# Shaping a minibinder against a Listeria universal stress protein

The starting design is a 71-residue minibinder that lays a strand and a helix against a universal stress protein from Listeria. Every structure and effect here is computed rather than measured, with each comparison resting on how a predicted interface scores.

Target sequence: MGNKYTRILVALDGSKQAEIAFLKAVELAKATGAKLGIASIVDVRSFSPNLSYDGVLEQLATEEATARLAEYKELAEKAEVTSVTTFLEAGNPKTLLARDIPAEFDADVLICGATGLNRIEKIVLGSVSAYVLQHAICDVLVVREK

Starting binder: PLSEETIERIAREAQAIFPGFSLDEIRQMVRNRLANPEGGYYIQPKDADNDRALDLFYNMVAIRELVEEYQ

Predicted starting complex, target first:
Amino acid sequence: MGNKYTRILVALDGSKQAEIAFLKAVELAKATGAKLGIASIVDVRSFSPNLSYDGVLEQLATEEATARLAEYKELAEKAEVTSVTTFLEAGNPKTLLARDIPAEFDADVLICGATGLNRIEKIVLGSVSAYVLQHAICDVLVVREK
Amino acid sequence: PLSEETIERIAREAQAIFPGFSLDEIRQMVRNRLANPEGGYYIQPKDADNDRALDLFYNMVAIRELVEEYQ
Repeated sequence: MGNKYTRILVALDGSKQAEIAFLKAVELAKATGAKLGIASIVDVRSFSPNLSYDGVLEQLATEEATARLAEYKELAEKAEVTSVTTFLEAGNPKTLLARDIPAEFDADVLICGATGLNRIEKIVLGSVSAYVLQHAICDVLVVREK
Repeated sequence: PLSEETIERIAREAQAIFPGFSLDEIRQMVRNRLANPEGGYYIQPKDADNDRALDLFYNMVAIRELVEEYQ
């Protein structure tokens, strides 16, 4: 298998799928000595443009994303990943994850989680994950829930 | 390990679900899964084409399930 990666990217959004992807990214980074990028995105689409802008909600989301990045960076460093870079971005997670952050980090793989992985139940990929599979500029590794 | 007849049967079942892939392509996916049964699902940028990348991913899921059914 020609899947030796040197720059592994994973996104955090607080979901179980993101946690599964993070743990796999740490495992691979440890095993190969790869550099790990972890990203948290404040999704501006979650703040309705038809309602008054609420800077408090965006501020709280940014603070939560910042805290989550710091926590997961510490976890990766304690697991002896040699290089951990963080990205905190606000914007559209589809284009940020498929193109912008991978380009900035020079990622060679982005790791995503998924649930319901069987042919009978139809796999449920979120709209971001589906977009990333179709448009990513680097390899995408999808891992399943344990 | 699965017999060649069983590999062929799995490939034909998977092709029936995903007819946009040739039997040769699907046989290779079956052999790849057998060689690395715990592996994730890798999608490369060269396979990224709007609906094609999603079809490839779902085909790999179906193949994993079919392989598991025959073991």

The binder's strand pairs with a target strand, Y41 and I43 making backbone hydrogen bonds to target V142 and V140. On the binder's third helix, L54, F57 and V61 cover a hydrophobic patch that includes target L117, I123 and L133. Farther along, E65 and E69 form salt bridges with target R119. Each mutant is compared with the parent sequence, meaning the best design so far.

## 1. Y41S/N50L

With Y41S/N50L, the complex is predicted to form less readily. In the parent sequence, Y41 rests on target V142, and loop residue N50 hydrogen-bonds to target Q134 and H135. Serine offers less packing surface and leucine's side chain cannot hydrogen-bond. Either could matter, but the mutant has no reliable pose to inspect.

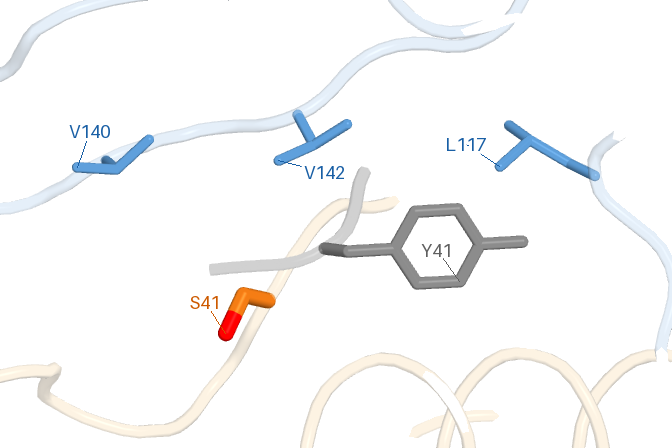
Y41S overlaid on the parent pose near target L117, V140 and V142, with the old side chain gray, the new one orange and target residues blue. These views use one predicted model apiece and draw its polar contacts as dashes; the text counts only contacts that most of the models share.

## 2. E69W

The predicted effect of E69W on affinity is detrimental. A bulky, neutral ring near the end of the third helix cannot reproduce the salt bridge to target R119, which probably helps anchor the starting pose.

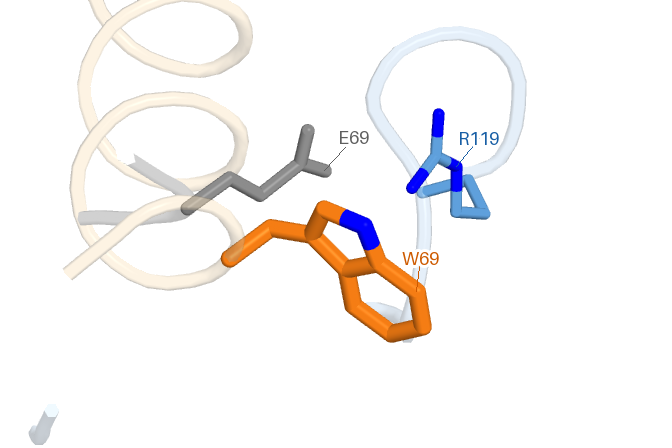
E69W beside target R119.

## 3. E69D

Scoring E69D suggests poorer predicted binding. Aspartate keeps the negative charge but is one carbon shorter, so it may struggle to reach target R119 from here. Charge alone does not appear to suffice.

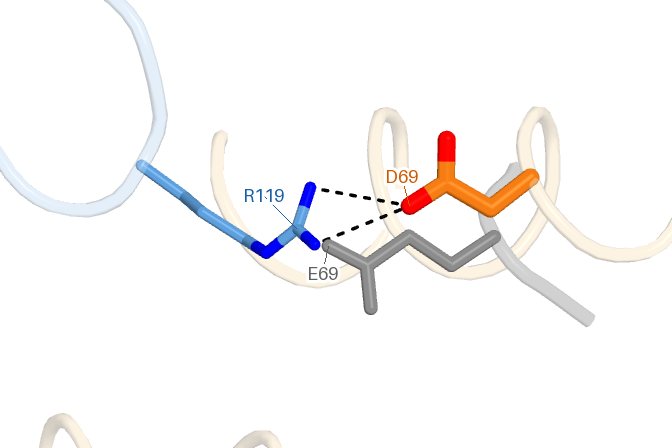
E69D beside target R119.

## 4. F57L/Y58L/V61Y

The F57L/Y58L/V61Y mutant is modelled to bind worse. All three original helix residues touch target I123, and Y58 also hydrogen-bonds to its backbone. The leucines remove aromatic surface, while tyrosine may crowd the site where V61 sits. Their separate effects cannot be untangled.

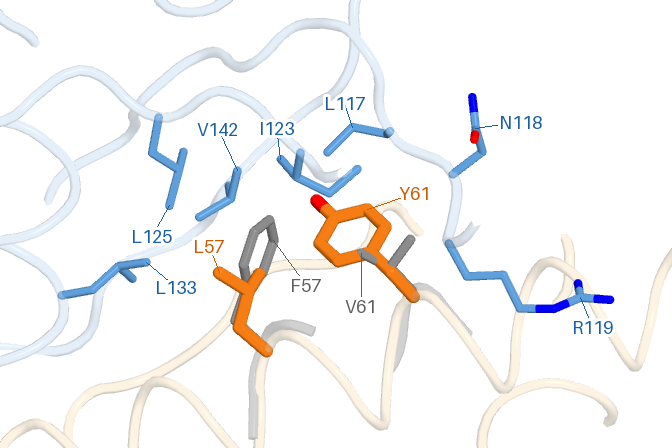
F57L and V61Y overlaid on the parent pose, near target L117, I123, L125 and L133.

## 5. N50T/D51H

N50T/D51H is a predicted loss for binding. In the binder's loop, N50 hydrogen-bonds to target H135, while D51 has no lasting contact. Branched threonine may misplace that bond, or histidine may alter the loop's shape.

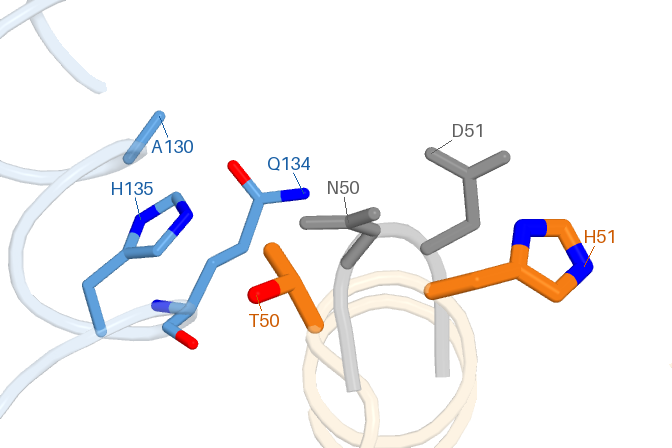
N50T/D51H overlaid on the parent pose, near target A130, Q134 and H135.

## 6. A48S

With A48S, the computed interaction loses strength against the parent sequence. This loop alanine lies against target Q134. Serine adds a hydroxyl that may have to shed water without finding a hydrogen-bond partner.

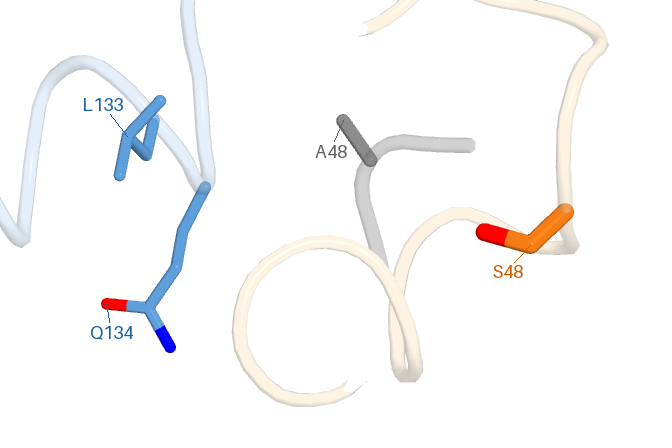
A48S overlaid on the parent pose, near target L133 and Q134.

## 7. F57W

After F57W, the complex is expected to form less readily. F57 sits in the middle of the hydrophobic patch, among target L117, I123, L125, L133 and V142. Tryptophan is also hydrophobic, so its larger size is the likelier problem.

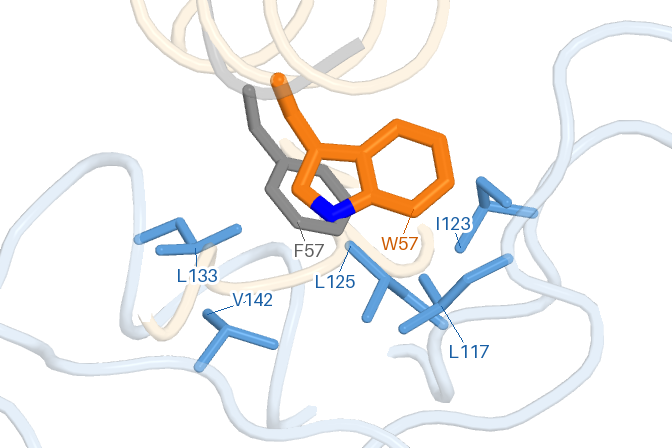
F57W overlaid on the parent pose, among target L117, I123, L125, L133 and V142.

## 8. D49N

No effect on affinity is expected from D49N. Both aspartate and asparagine only graze target Q134, suggesting that charge matters little at this loop position. The replacement is not kept.

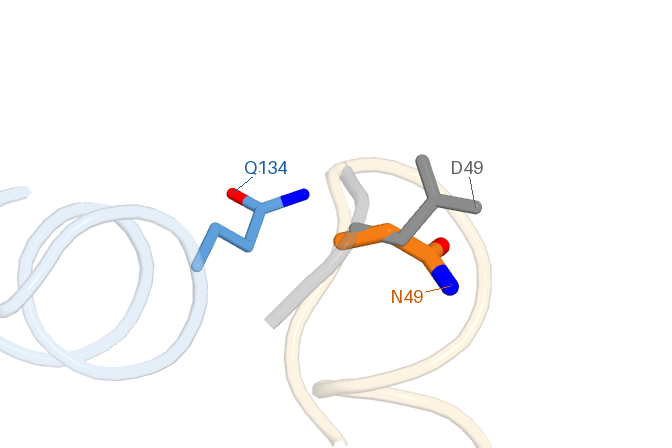
D49N beside target Q134.

## 9. A48I/Y58V

Scoring A48I/Y58V points to poorer predicted binding. Isoleucine may be too bulky where A48 meets target Q134, and valine cannot make tyrosine's hydrogen bond to the backbone of target I123. The mutant cannot be placed with confidence, leaving both explanations open.

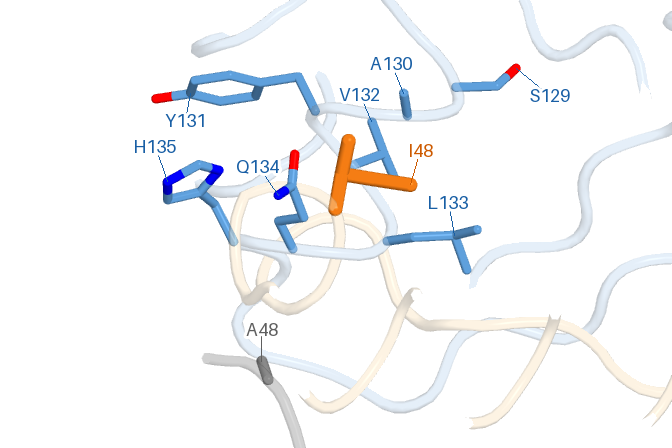
A48I overlaid on the parent pose, beside target S129 through H135.

## 10. L66E

The L66E mutant is predicted to bind worse. Helix residue L66 leans on target R119. Glutamate might seem a natural partner for arginine, but it sacrifices nonpolar surface and adds charge beside the binder's own E65 and E69, which may repel it.

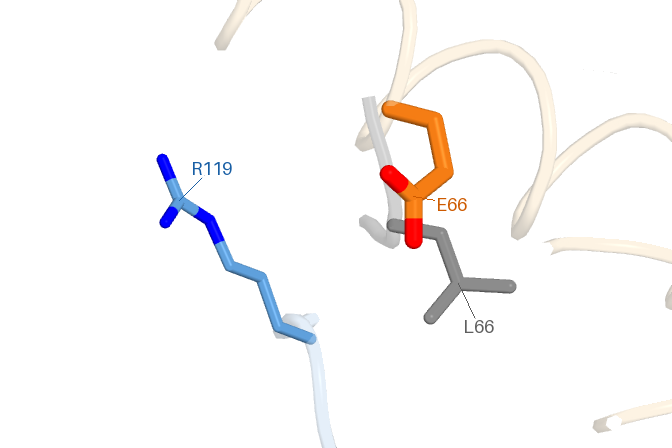
L66E beside target R119.

## 11. Y42Q/L54D/E65Y

Y42Q/L54D/E65Y is a computed loss for binding. It removes a strand aromatic from target Y5 and L141, puts a charge where L54 meets target L133, and gives up E65's salt bridge to target R119. Any of these could be costly.

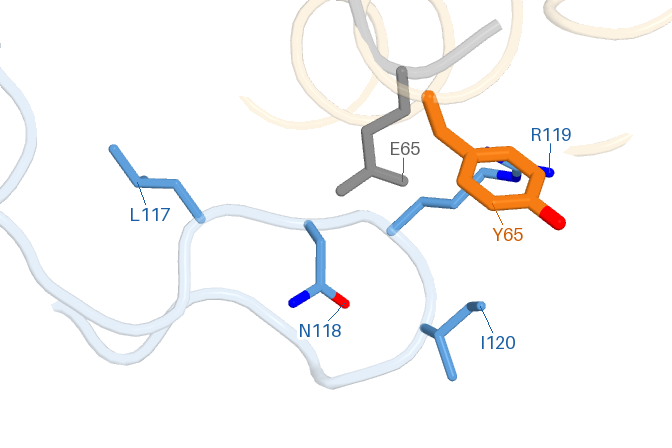
E65Y overlaid on the parent pose, beside target L117 through I120.

## 12. N36L/L66D

With N36L/L66D, the modelled interaction is weaker than that of the parent sequence. Loop residue N36 has no consistent target contact. Aspartate, like glutamate earlier, replaces the leucine against target R119 and may carry the same penalty, though N36L could contribute.

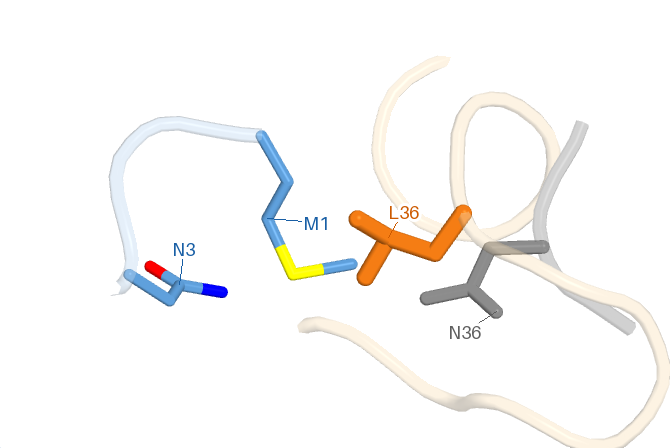
N36L overlaid on the parent pose, with target M1 and N3.

## 13. D49P/F57K/R64M

With D49P/F57K/R64M, the complex is predicted to form less readily. Methionine removes a positive charge near target R144, but lysine brings one into the hydrophobic patch, where burial is probably expensive. Proline may also strain the binder's loop. The starting design remains the parent sequence.

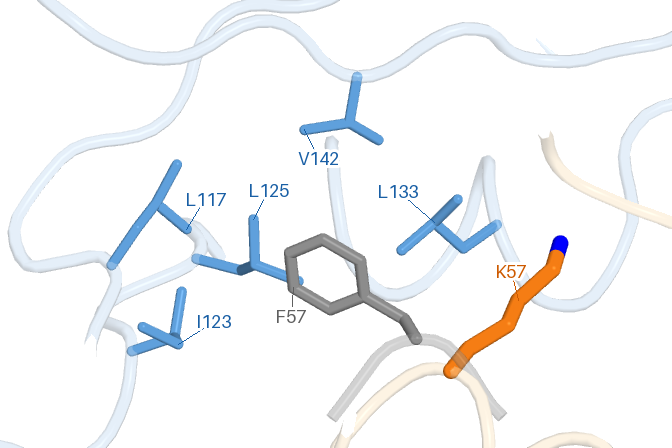
F57K overlaid on the parent pose, among target L117, I123, L125, L133 and V142.

## 14. Q44I/E69Q

The predicted effect of Q44I/E69Q on affinity is beneficial, and this mutant becomes the parent sequence. The pose shifts. Whereas Q44 lies against target D139, I44 meets target L133 and makes a backbone hydrogen bond with target V140. Binder Y41 leaves target V142 for K24 and L141, and binder G40 pairs with the backbone of target R144.

Isoleucine suits both strands and hydrophobic surfaces, which may encourage this realignment. Q69 has no stable contact, so its former salt bridge appears dispensable in the new pose. Neither replacement is tested alone.

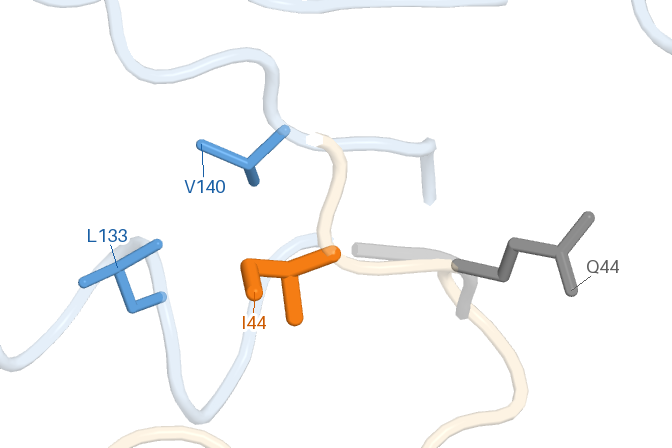
Q44I near target L133 and V140, with the old binder overlaid on the new pose.

## 15. D47P

Scoring D47P suggests better predicted binding, and it is carried forward. D47 makes no persistent contact, but proline nestles against target L133, Q134, A136 and V140. Neighboring A48 gains a backbone hydrogen bond with target A136, although L54 loses touch with target A130. Proline plausibly supplies nonpolar surface while holding the loop in a useful shape.

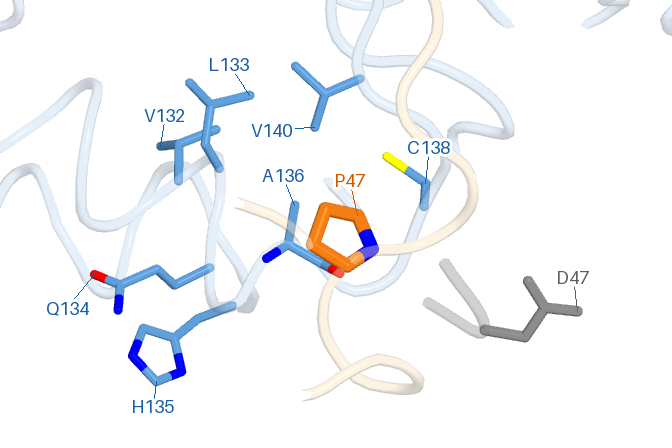
D47P near target L133, Q134, A136 and V140, with the old binder overlaid on the new pose.

## 16. I17R/F57L/A62Y

The I17R/F57L/A62Y mutant is modelled to bind better, and all three replacements are kept. I17, on the first helix, and A62, on the third, hardly reach target I120, whereas the longer arginine and tyrosine both settle against it. L57 retains only target L117 from phenylalanine's partners, and V61 gains contact with target R119.

Better coverage of target I120 may offset the smaller side chain at binder position 57. F57L also appears in the unfavorable mutant 4, so its own contribution is unclear.

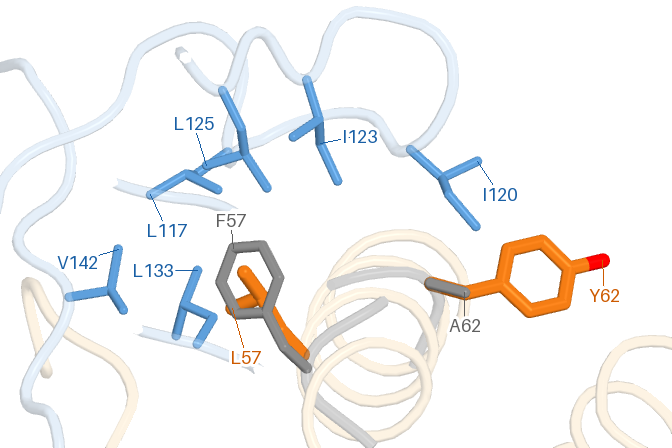
F57L and A62Y near target L117, I120, I123 and L133.

## What this target wants

The best design, I17R/Q44I/D47P/F57L/A62Y/E69Q, ranks far above the start and has a confidently predicted interface.

Final binder: PLSEETIERIAREAQARFPGFSLDEIRQMVRNRLANPEGGYYIIPKPADNDRALDLLYNMVYIRELVEQYQ

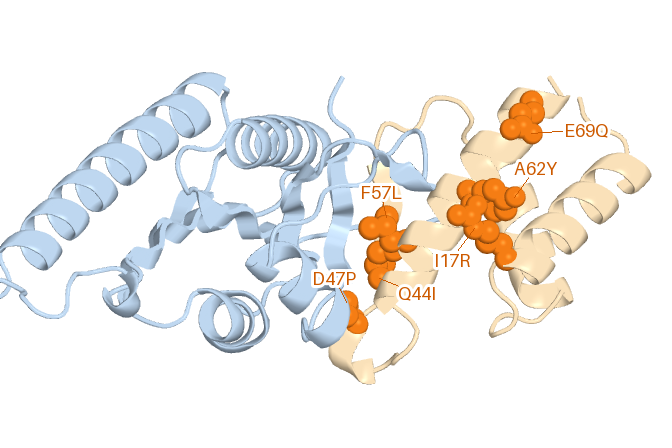
The final complex, with the target pale blue, the binder pale orange and side chains that differ from the start as orange spheres.

The predictions favor a binder strand whose backbone at G40, Y42 and I44 pairs with target R144, V142 and V140. They favor nonpolar side chains at binder positions 44, 47 and 54 around target L133, with proline in the loop and alanine following it. On the helix, hydrophobic residues at 57 and 61 cover target L117, while large side chains at 17, 58 and 62 gather around target I120. Binder E65 hydrogen-bonds to that same target loop.

In the starting pose, the predictions argue against tryptophan at binder position 57, serine at 48, an acid at 66, and tryptophan or aspartate at 69. Charges facing the hydrophobic patch at 54 or 57 also look worth avoiding, though that evidence comes only from combined replacements.